# Fitting a minibinder to a Ruminococcus helix-turn-helix protein

A site built from both helix and loop poses a mixed chemical problem: a binder has to cover nonpolar side chains while leaving no buried polar group without a partner. The target here, a helix-turn-helix type 11 domain-containing protein from Ruminococcus, presents such a surface.

Target sequence: MIDILQYLPTGGMENAISQSALAALLRVDKRTVRALVYRARCKGAVICSTPDAVNCGYYLPECPEDAVPYVRFQQARIRSARLALRSAELYTGGEEA

Starting minibinder, 94 residues: SPEVERLAAQVHDILDELRRDDRELANIIRFILQLIVDPASSERDLERRIAEARRKYERVSREDRPEYREAAEFIRDAIRYLERELEERRRRSQ

In silico complex, binder last:
Amino acid sequence: MIDILQYLPTGGMENAISQSALAALLRVDKRTVRALVYRARCKGAVICSTPDAVNCGYYLPECPEDAVPYVRFQQARIRSARLALRSAELYTGGEEA
Amino acid sequence: SPEVERLAAQVHDILDELRRDDRELANIIRFILQLIVDPASSERDLERRIAEARRKYERVSREDRPEYREAAEFIRDAIRYLERELEERRRRSQ
């Protein structure tokens, strides 16, 4: 229904729109904003977010360089999560789910 | 807040008119919307927001196009809202 992409700024991270502002703009709650972003990403949209855990911002990169900060931040989080998971994996014997 | 909702509706209408024709203007009005929606942390934060909004107002007011006049009106109303918020916060701290 709502095409969230037309309301997202393009360019670099400095142009990002906050979750709260986007929620106000679309007259939905922040949970709905997160769901709309998730759905758009599942359809293949390249939506970058800023690292603010409480009120993250969203933007559409116009070139690969615009997405680098988001990709690097997510890669670091994945690496940290992998390291934190290690002891539980060892406890289970490393079996795949 | 009814005033924030009305201001957000103005932004929605301006963005619909612009579509993707003017990236700078769209980024300015989204930035100003964030200033009125996002919680302010202090009186100093509100003062900084008002100063930034005034700078954007002057930038936008230099252009003589209908969409820029609409944006200038929005920014002016956003500044009035922020000034009222600052006054209310100062009153509570007295």
């Amino acid at each position: 229904m709502i095409d969230i992409l037309q309301y997202l700024p393009t360019g670099g991270m400095e142009n990002a729109i906050s979750q709260s502002a986007l929620a106000a703009l679309l007259r939905v709650d922040k949970r709905t904003v997160r769901a709309l972003v998730y759905r758009a990403r599942c359809k293949g949209a390249v939506i970058c977010s800023t690292p603010d855990a409480v009120n993250c911002g969203y933007y559409l990169p116009e070139c690969p360089e615009d997405a680098v900060p988001y990709v690097r931040f997510q890669q670091a989080r994945i690496r940290s999560a992998r390291l934190a998971l290690r002891s539980a994996e060892l406890y289970t014997g490393g079996e795949e789910a | 807040s009814p005033e924030v909702e009305r201001l957000a509706a103005q932004v929605h209408d301006i963005l619909d008119e612009l579509r993707r024709d003017d990236r700078e203007l769209a980024n300015i009005i989204r930035f100003i919307l964030q200033l009125i929606v996002d919680p302010a942390s202090s009186e100093r934060d509100l003062e900084r927001r008002i100063a930034e909004a005034r700078r954007k107002y002057e930038r936008v007011s230099r252009e003589d196009r209908p969409e820029y006049r609409e944006a200038a009106e929005f920014i002016r109303d956003a500044i009035r809202y922020l000034e009222r918020e600052l006054e209310e916060r100062r009153r509570r701290s007295q």

The structures and binding effects that follow may be plausible, but all are computed and none is measured.

The binder meets the target mainly through helices 1 and 2. Each trial makes one swap in the parent sequence, meaning the best binder so far, and only a swap that comes out ahead is carried forward.

## Helix 2 and its neighbour, helix 1

Trial 1 swaps L to V at position 33, in helix 2, and is predicted to destabilize the complex severely. L33 rests against the target's A21 and L25, whereas the valine variant cannot be placed reliably on the target. Valine is shorter and a poorer helix former, and either could matter.

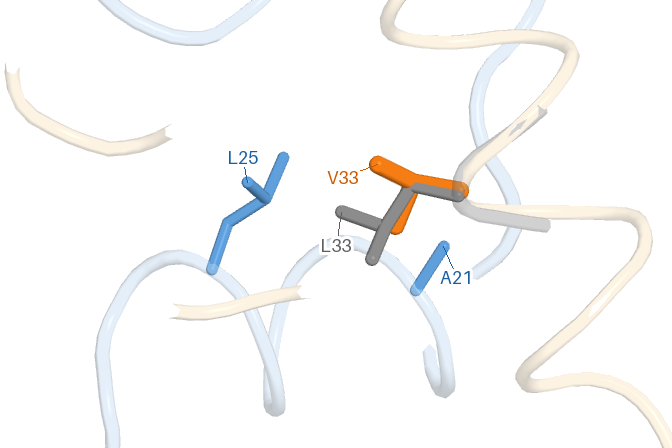
L to V at position 33, with the old side chain in gray, the new one in orange, and target A21 and L25 in blue. Each close-up shows one of several predicted models, with close polar atoms joined by dashes; the text counts only contacts that most of the models share.

In trial 2, Q to E at position 34 comes out far behind in the prediction. The glutamine lies against target I17, S18 and A21 and hydrogen-bonds to both the backbone and side chain of S18. Glutamate yields no dependable binding mode. It has nearly the same shape, so the likely trouble is its charge or the loss of the amide's hydrogen-bond donor.

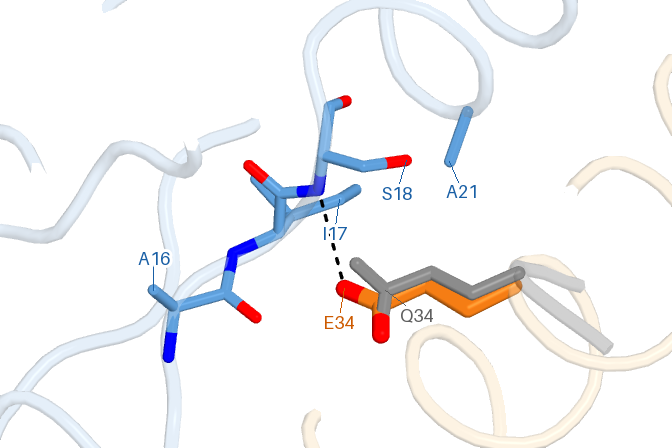
Q to E at position 34, beside target A16, I17, S18 and A21.

Trial 3, L to I at position 33, also falls far behind in the prediction. Leucine's fit against target A21 and L25 gives way to an uncertain docking. Since these side chains are isomers, being nonpolar and of the same size seems insufficient; branching next to the backbone, which isoleucine shares with valine, may suit this spot poorly.

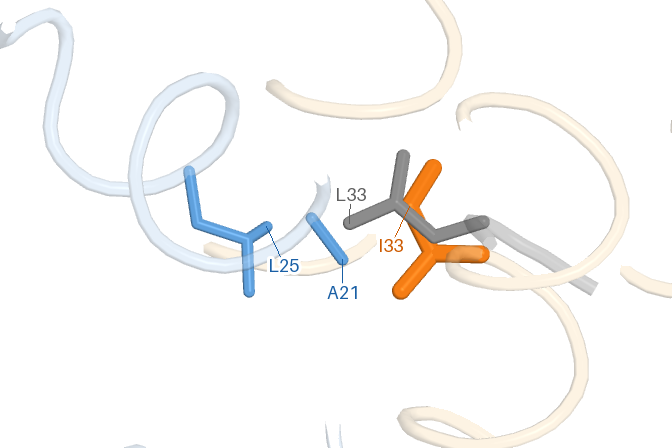
L to I at position 33, with target A21 and L25.

Swapping N to E at position 27, earlier in helix 2, is predicted to destabilize the complex greatly in trial 4. N27 touches and hydrogen-bonds to the target's N15, and the variant has no well-defined position on the target. A longer, charged side chain may be unable to stand in for the compact amide.

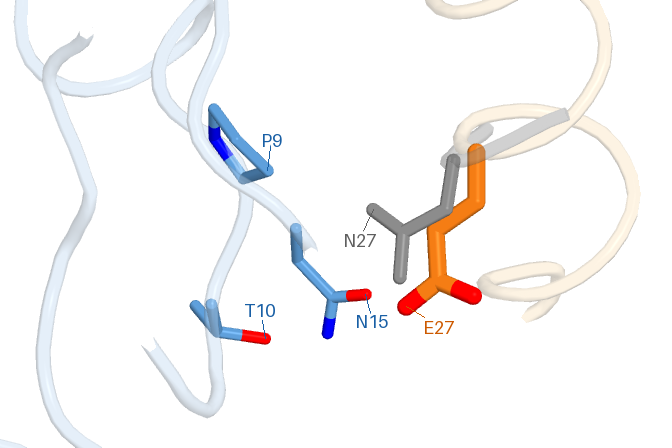
N to E at position 27, near target P9, T10 and N15.

Trial 5 swaps V to F at position 11, in helix 1, and the prediction puts it far behind. V11 sits against target L25. With phenylalanine no convincing complex emerges, perhaps because the ring needs more room than this spot offers.

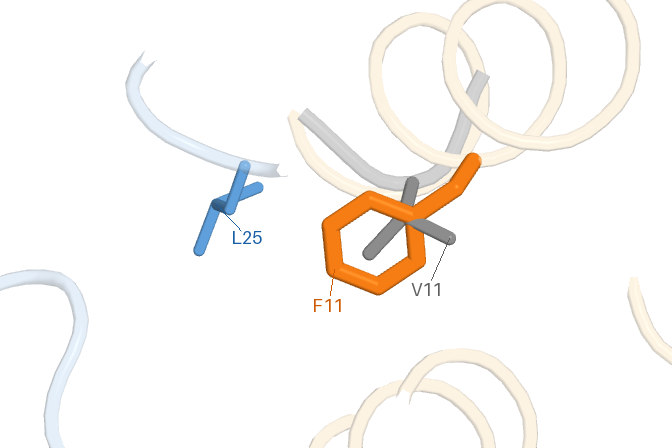
V to F at position 11, next to target L25.

Back on helix 2, trial 6 swaps R to N at position 30 and comes out behind in the prediction. Arginine hydrogen-bonds to the backbone of target Y7 and lies along P9 and I17; asparagine keeps only I17. The binder's N27 gains a hydrogen bond to the backbone of target T10, but that apparently does not repay the lost reach.

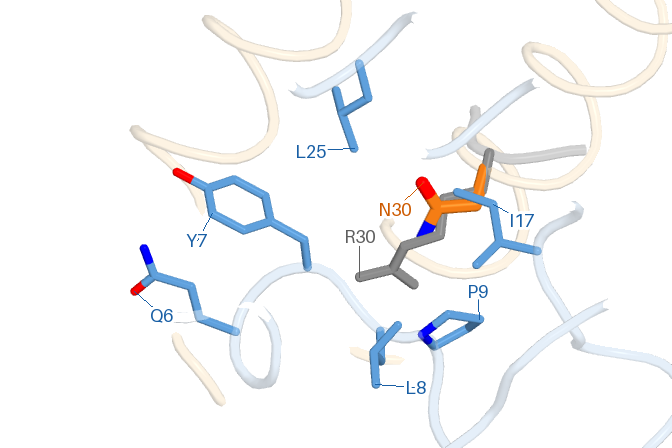
R to N at position 30, among target Y7, L8, P9 and I17.

In trial 7, L to K at position 15, in helix 1, is predicted to destabilize the complex sharply. L15 joins the binder's V11 and L33 around target L25, and with lysine the binder's placement becomes doubtful. The probable cost is bringing a charge into a nonpolar cluster.

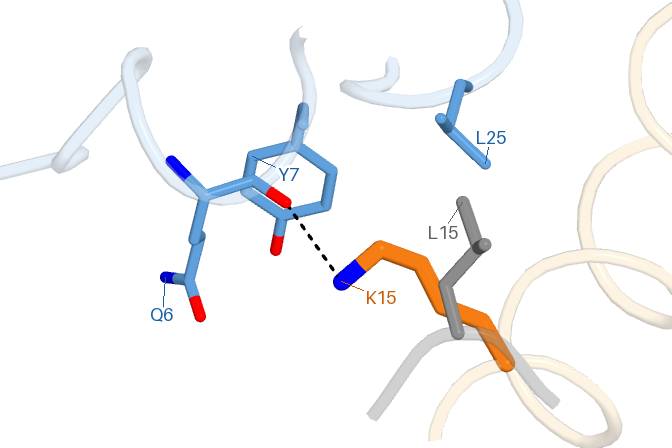
L to K at position 15, with target Q6, Y7 and L25.

## Helix 4, outside the contact surface

Trial 8, R to Y at position 89, comes out behind in the prediction. Neither residue keeps a lasting contact with the target, although the binder's Q34 picks up a hydrogen bond to the backbone of target A16. The contacts do not explain this result.

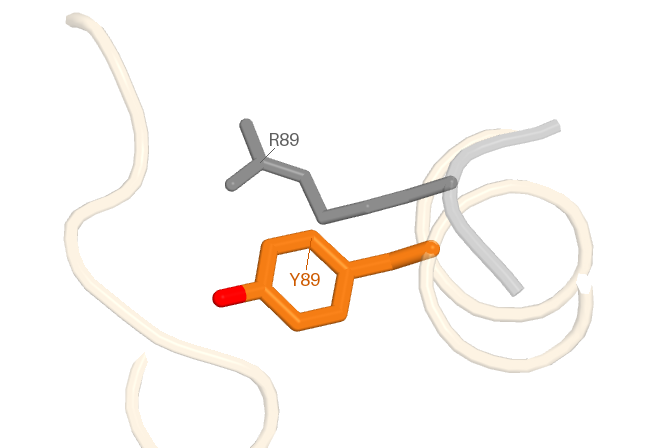
R to Y at position 89, with no target residue near enough to show.

## Facing the target's tyrosine and adjoining loop

Trial 9 swaps H to F at position 12, in helix 1, and is predicted to destabilize the complex heavily. Histidine both leans on target Y7 and hydrogen-bonds to it. Phenylalanine supplies a ring with no polar atoms, and the variant finds no trustworthy fit, which suggests that the hydrogen bond matters.

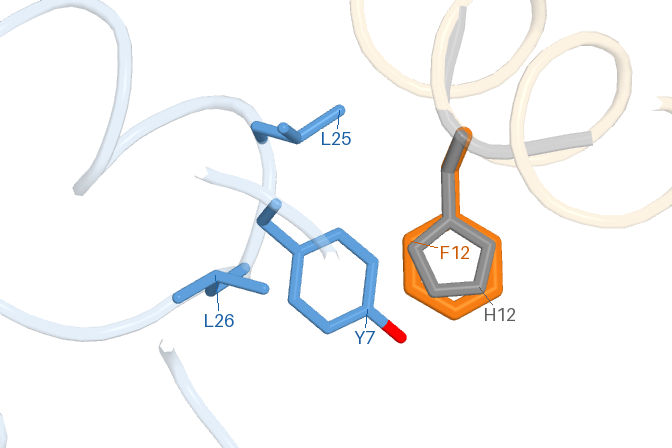
H to F at position 12, beside target Y7, L25 and L26.

In trial 10, Q to N at position 34 comes out ahead in the prediction. Asparagine retains the contact with target I17 and the hydrogen bonds to S18, gives up packing against S18 and A21, and adds a hydrogen bond to the backbone of A16. Taken with the glutamate result, this suggests that the loop prefers a neutral amide, and that the shorter one lines up better. N34 enters the parent sequence.

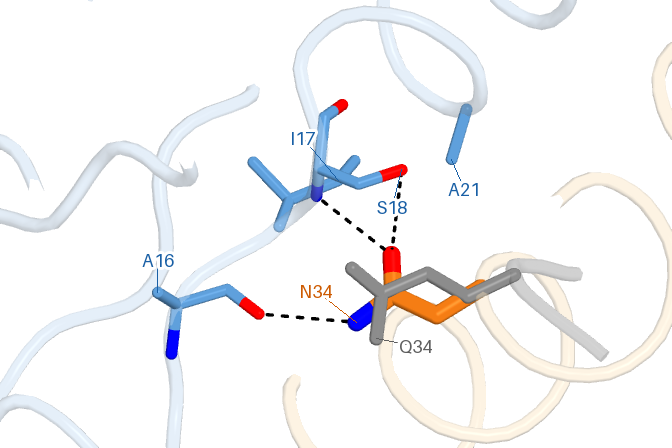
Q to N at position 34, with target A16, I17, S18 and A21.

Trial 11 swaps R to F at position 30 and is predicted to stabilize the complex. The hydrogen bond to the backbone of target Y7 goes, but the ring covers Y7 and L8 as well as P9 and I17, and the binder's N27 now touches P9 too. This patch seems to reward nonpolar coverage, of which asparagine gives little, arginine's long stem more, and phenylalanine the most. F30 is carried forward with N34.

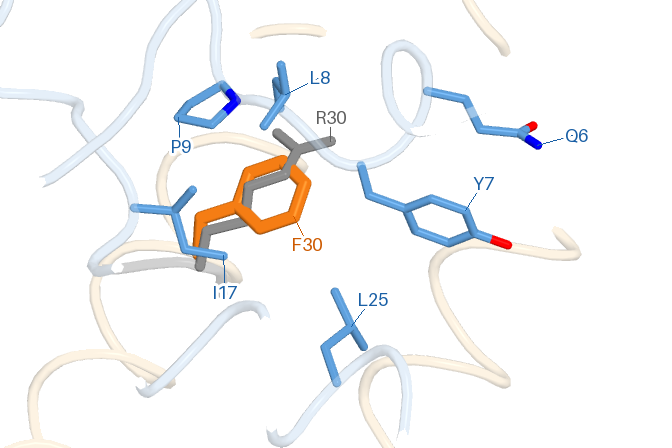
R to F at position 30, among target Y7, L8, P9 and I17.

## Along the target's helix and back to the loop

With L to R at position 33, trial 12 lands far behind in the prediction. Leucine covers target A21 and L25, while arginine leaves the binding mode unresolved. Its long, charged side chain is presumably a poor match for these nonpolar partners.

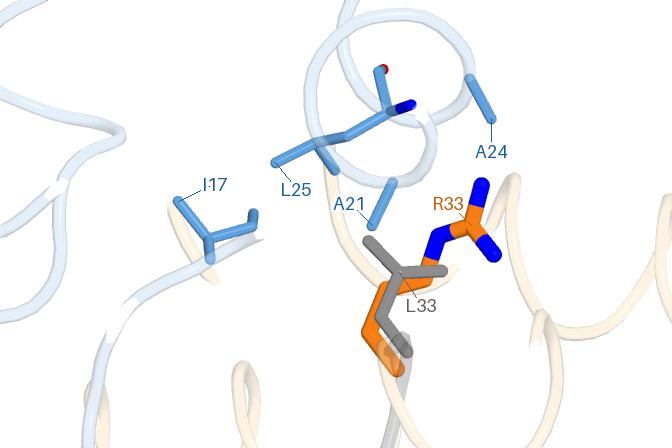
L to R at position 33, near target I17, A21, A24 and L25.

Trial 13, A to G at position 8 in helix 1, is predicted to destabilize the complex. Alanine only grazes target A24 and L25, and glycine retains just a faint contact with L25. With so little packing at stake, glycine's tendency to loosen a helix may be part of the cost.

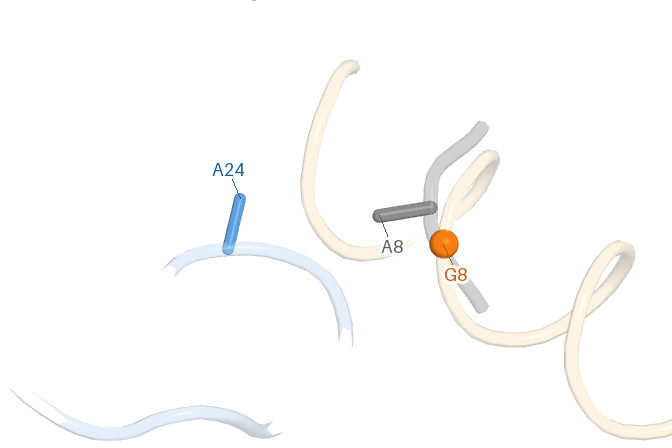
A to G at position 8, next to target A24.

In trial 14, N to S at position 27 comes out far behind in the prediction. In the current parent sequence, N27 rests on target P9 and hydrogen-bonds to the backbone of T10; the serine variant cannot be docked with any certainty. Serine may be too short, and together with the glutamate result this points to a need for asparagine's particular reach and amide.

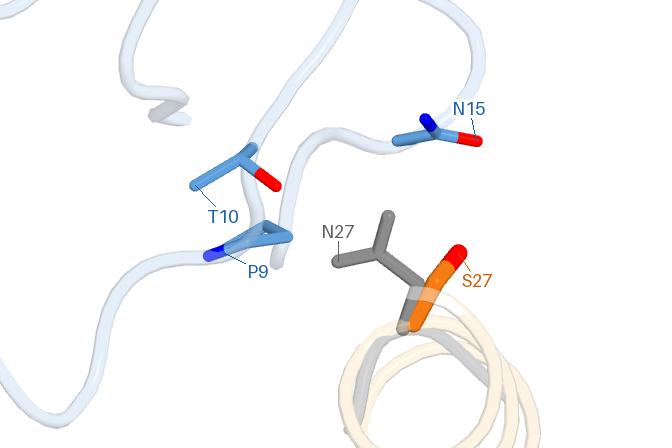
N to S at position 27, overlaid on the earlier design's pose, with target P9, T10 and N15.

Trial 15 swaps V to W at position 37, at the end of helix 2, and is predicted to destabilize the complex greatly. Valine fits against target S20, A21 and A24, while tryptophan gives no credible arrangement of the chains. Such small target residues allow a close approach, which a bulky indole would probably block.

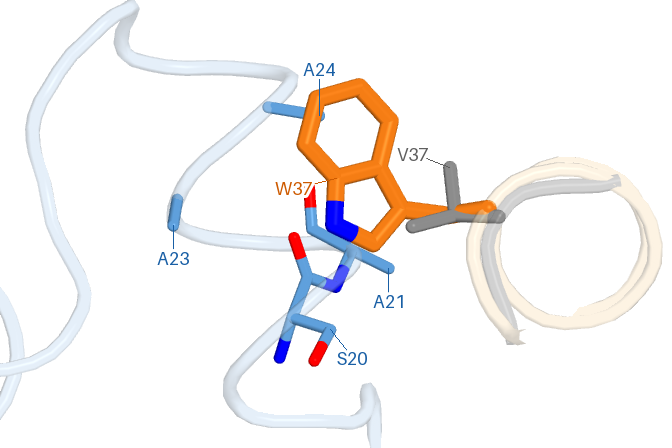
V to W at position 37, overlaid on the earlier design's pose, with target S20, A21, A23 and A24.

## Elsewhere on helix 4

Trial 16, E to A at position 70, comes out ahead in the prediction. Neither side chain holds a contact with the target. The binder's D16 regains a hydrogen bond to target Y7 that it has in the starting design, but the contacts do not show why. Alanine's preference for helices might steady the fold, though that is conjecture. A70 is kept.

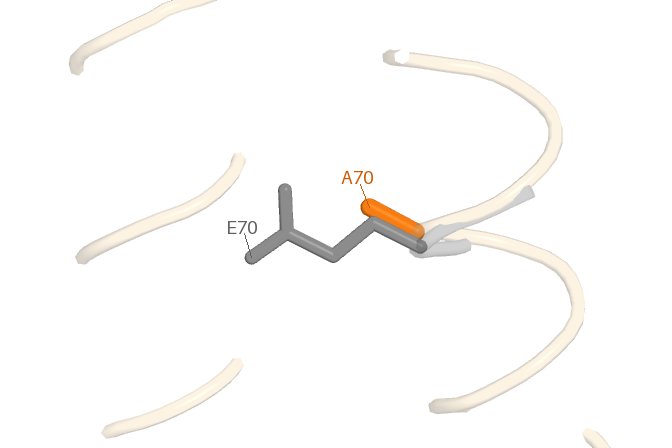
E to A at position 70, with no target residue close enough to draw.

## The whole interface

The best design combines Q to N at position 34, R to F at position 30 and E to A at position 70. It comes out far ahead of the start in the prediction, and its interface is modelled with confidence.

Final sequence: SPEVERLAAQVHDILDELRRDDRELANIIFFILNLIVDPASSERDLERRIAEARRKYERVSREDRPEYRAAAEFIRDAIRYLERELEERRRRSQ

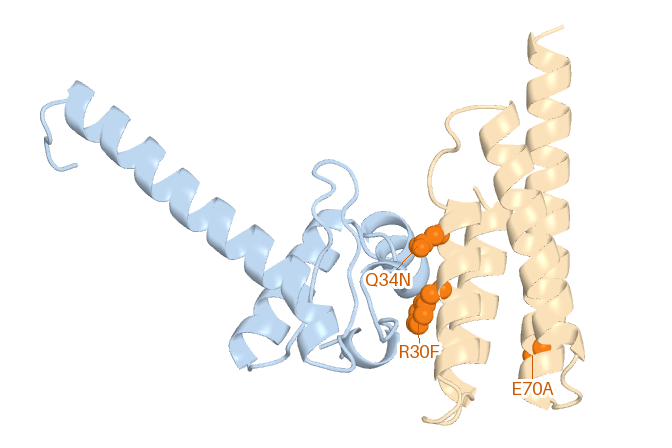
The final complex, with the target in pale blue, the binder in pale orange, and side chains that differ from the start as orange spheres.

The predictions favor a closely fitted nonpolar core: binder V11, L15 and L33 around target L25, compact V37 over S20, A21 and A24, and alanine rather than glycine at binder position 8. At position 30 they favor phenylalanine, spread across target Y7, L8, P9 and I17.

Around that core they favor specific hydrogen-bonding side chains: binder H12 for target Y7, N27 for the backbone of T10, and N34 for A16 and S18. The model also pairs binder D16 with target Y7, D38 with S18 and N55, and R23 in a salt bridge with E62, though no swap tests these.

The predictions argue against new charges at binder positions 15, 27, 33 and 34, large rings at 11 and 37, branching next to the backbone at 33, shorter side chains at 27 and 30, and a ring that cannot hydrogen-bond at 12.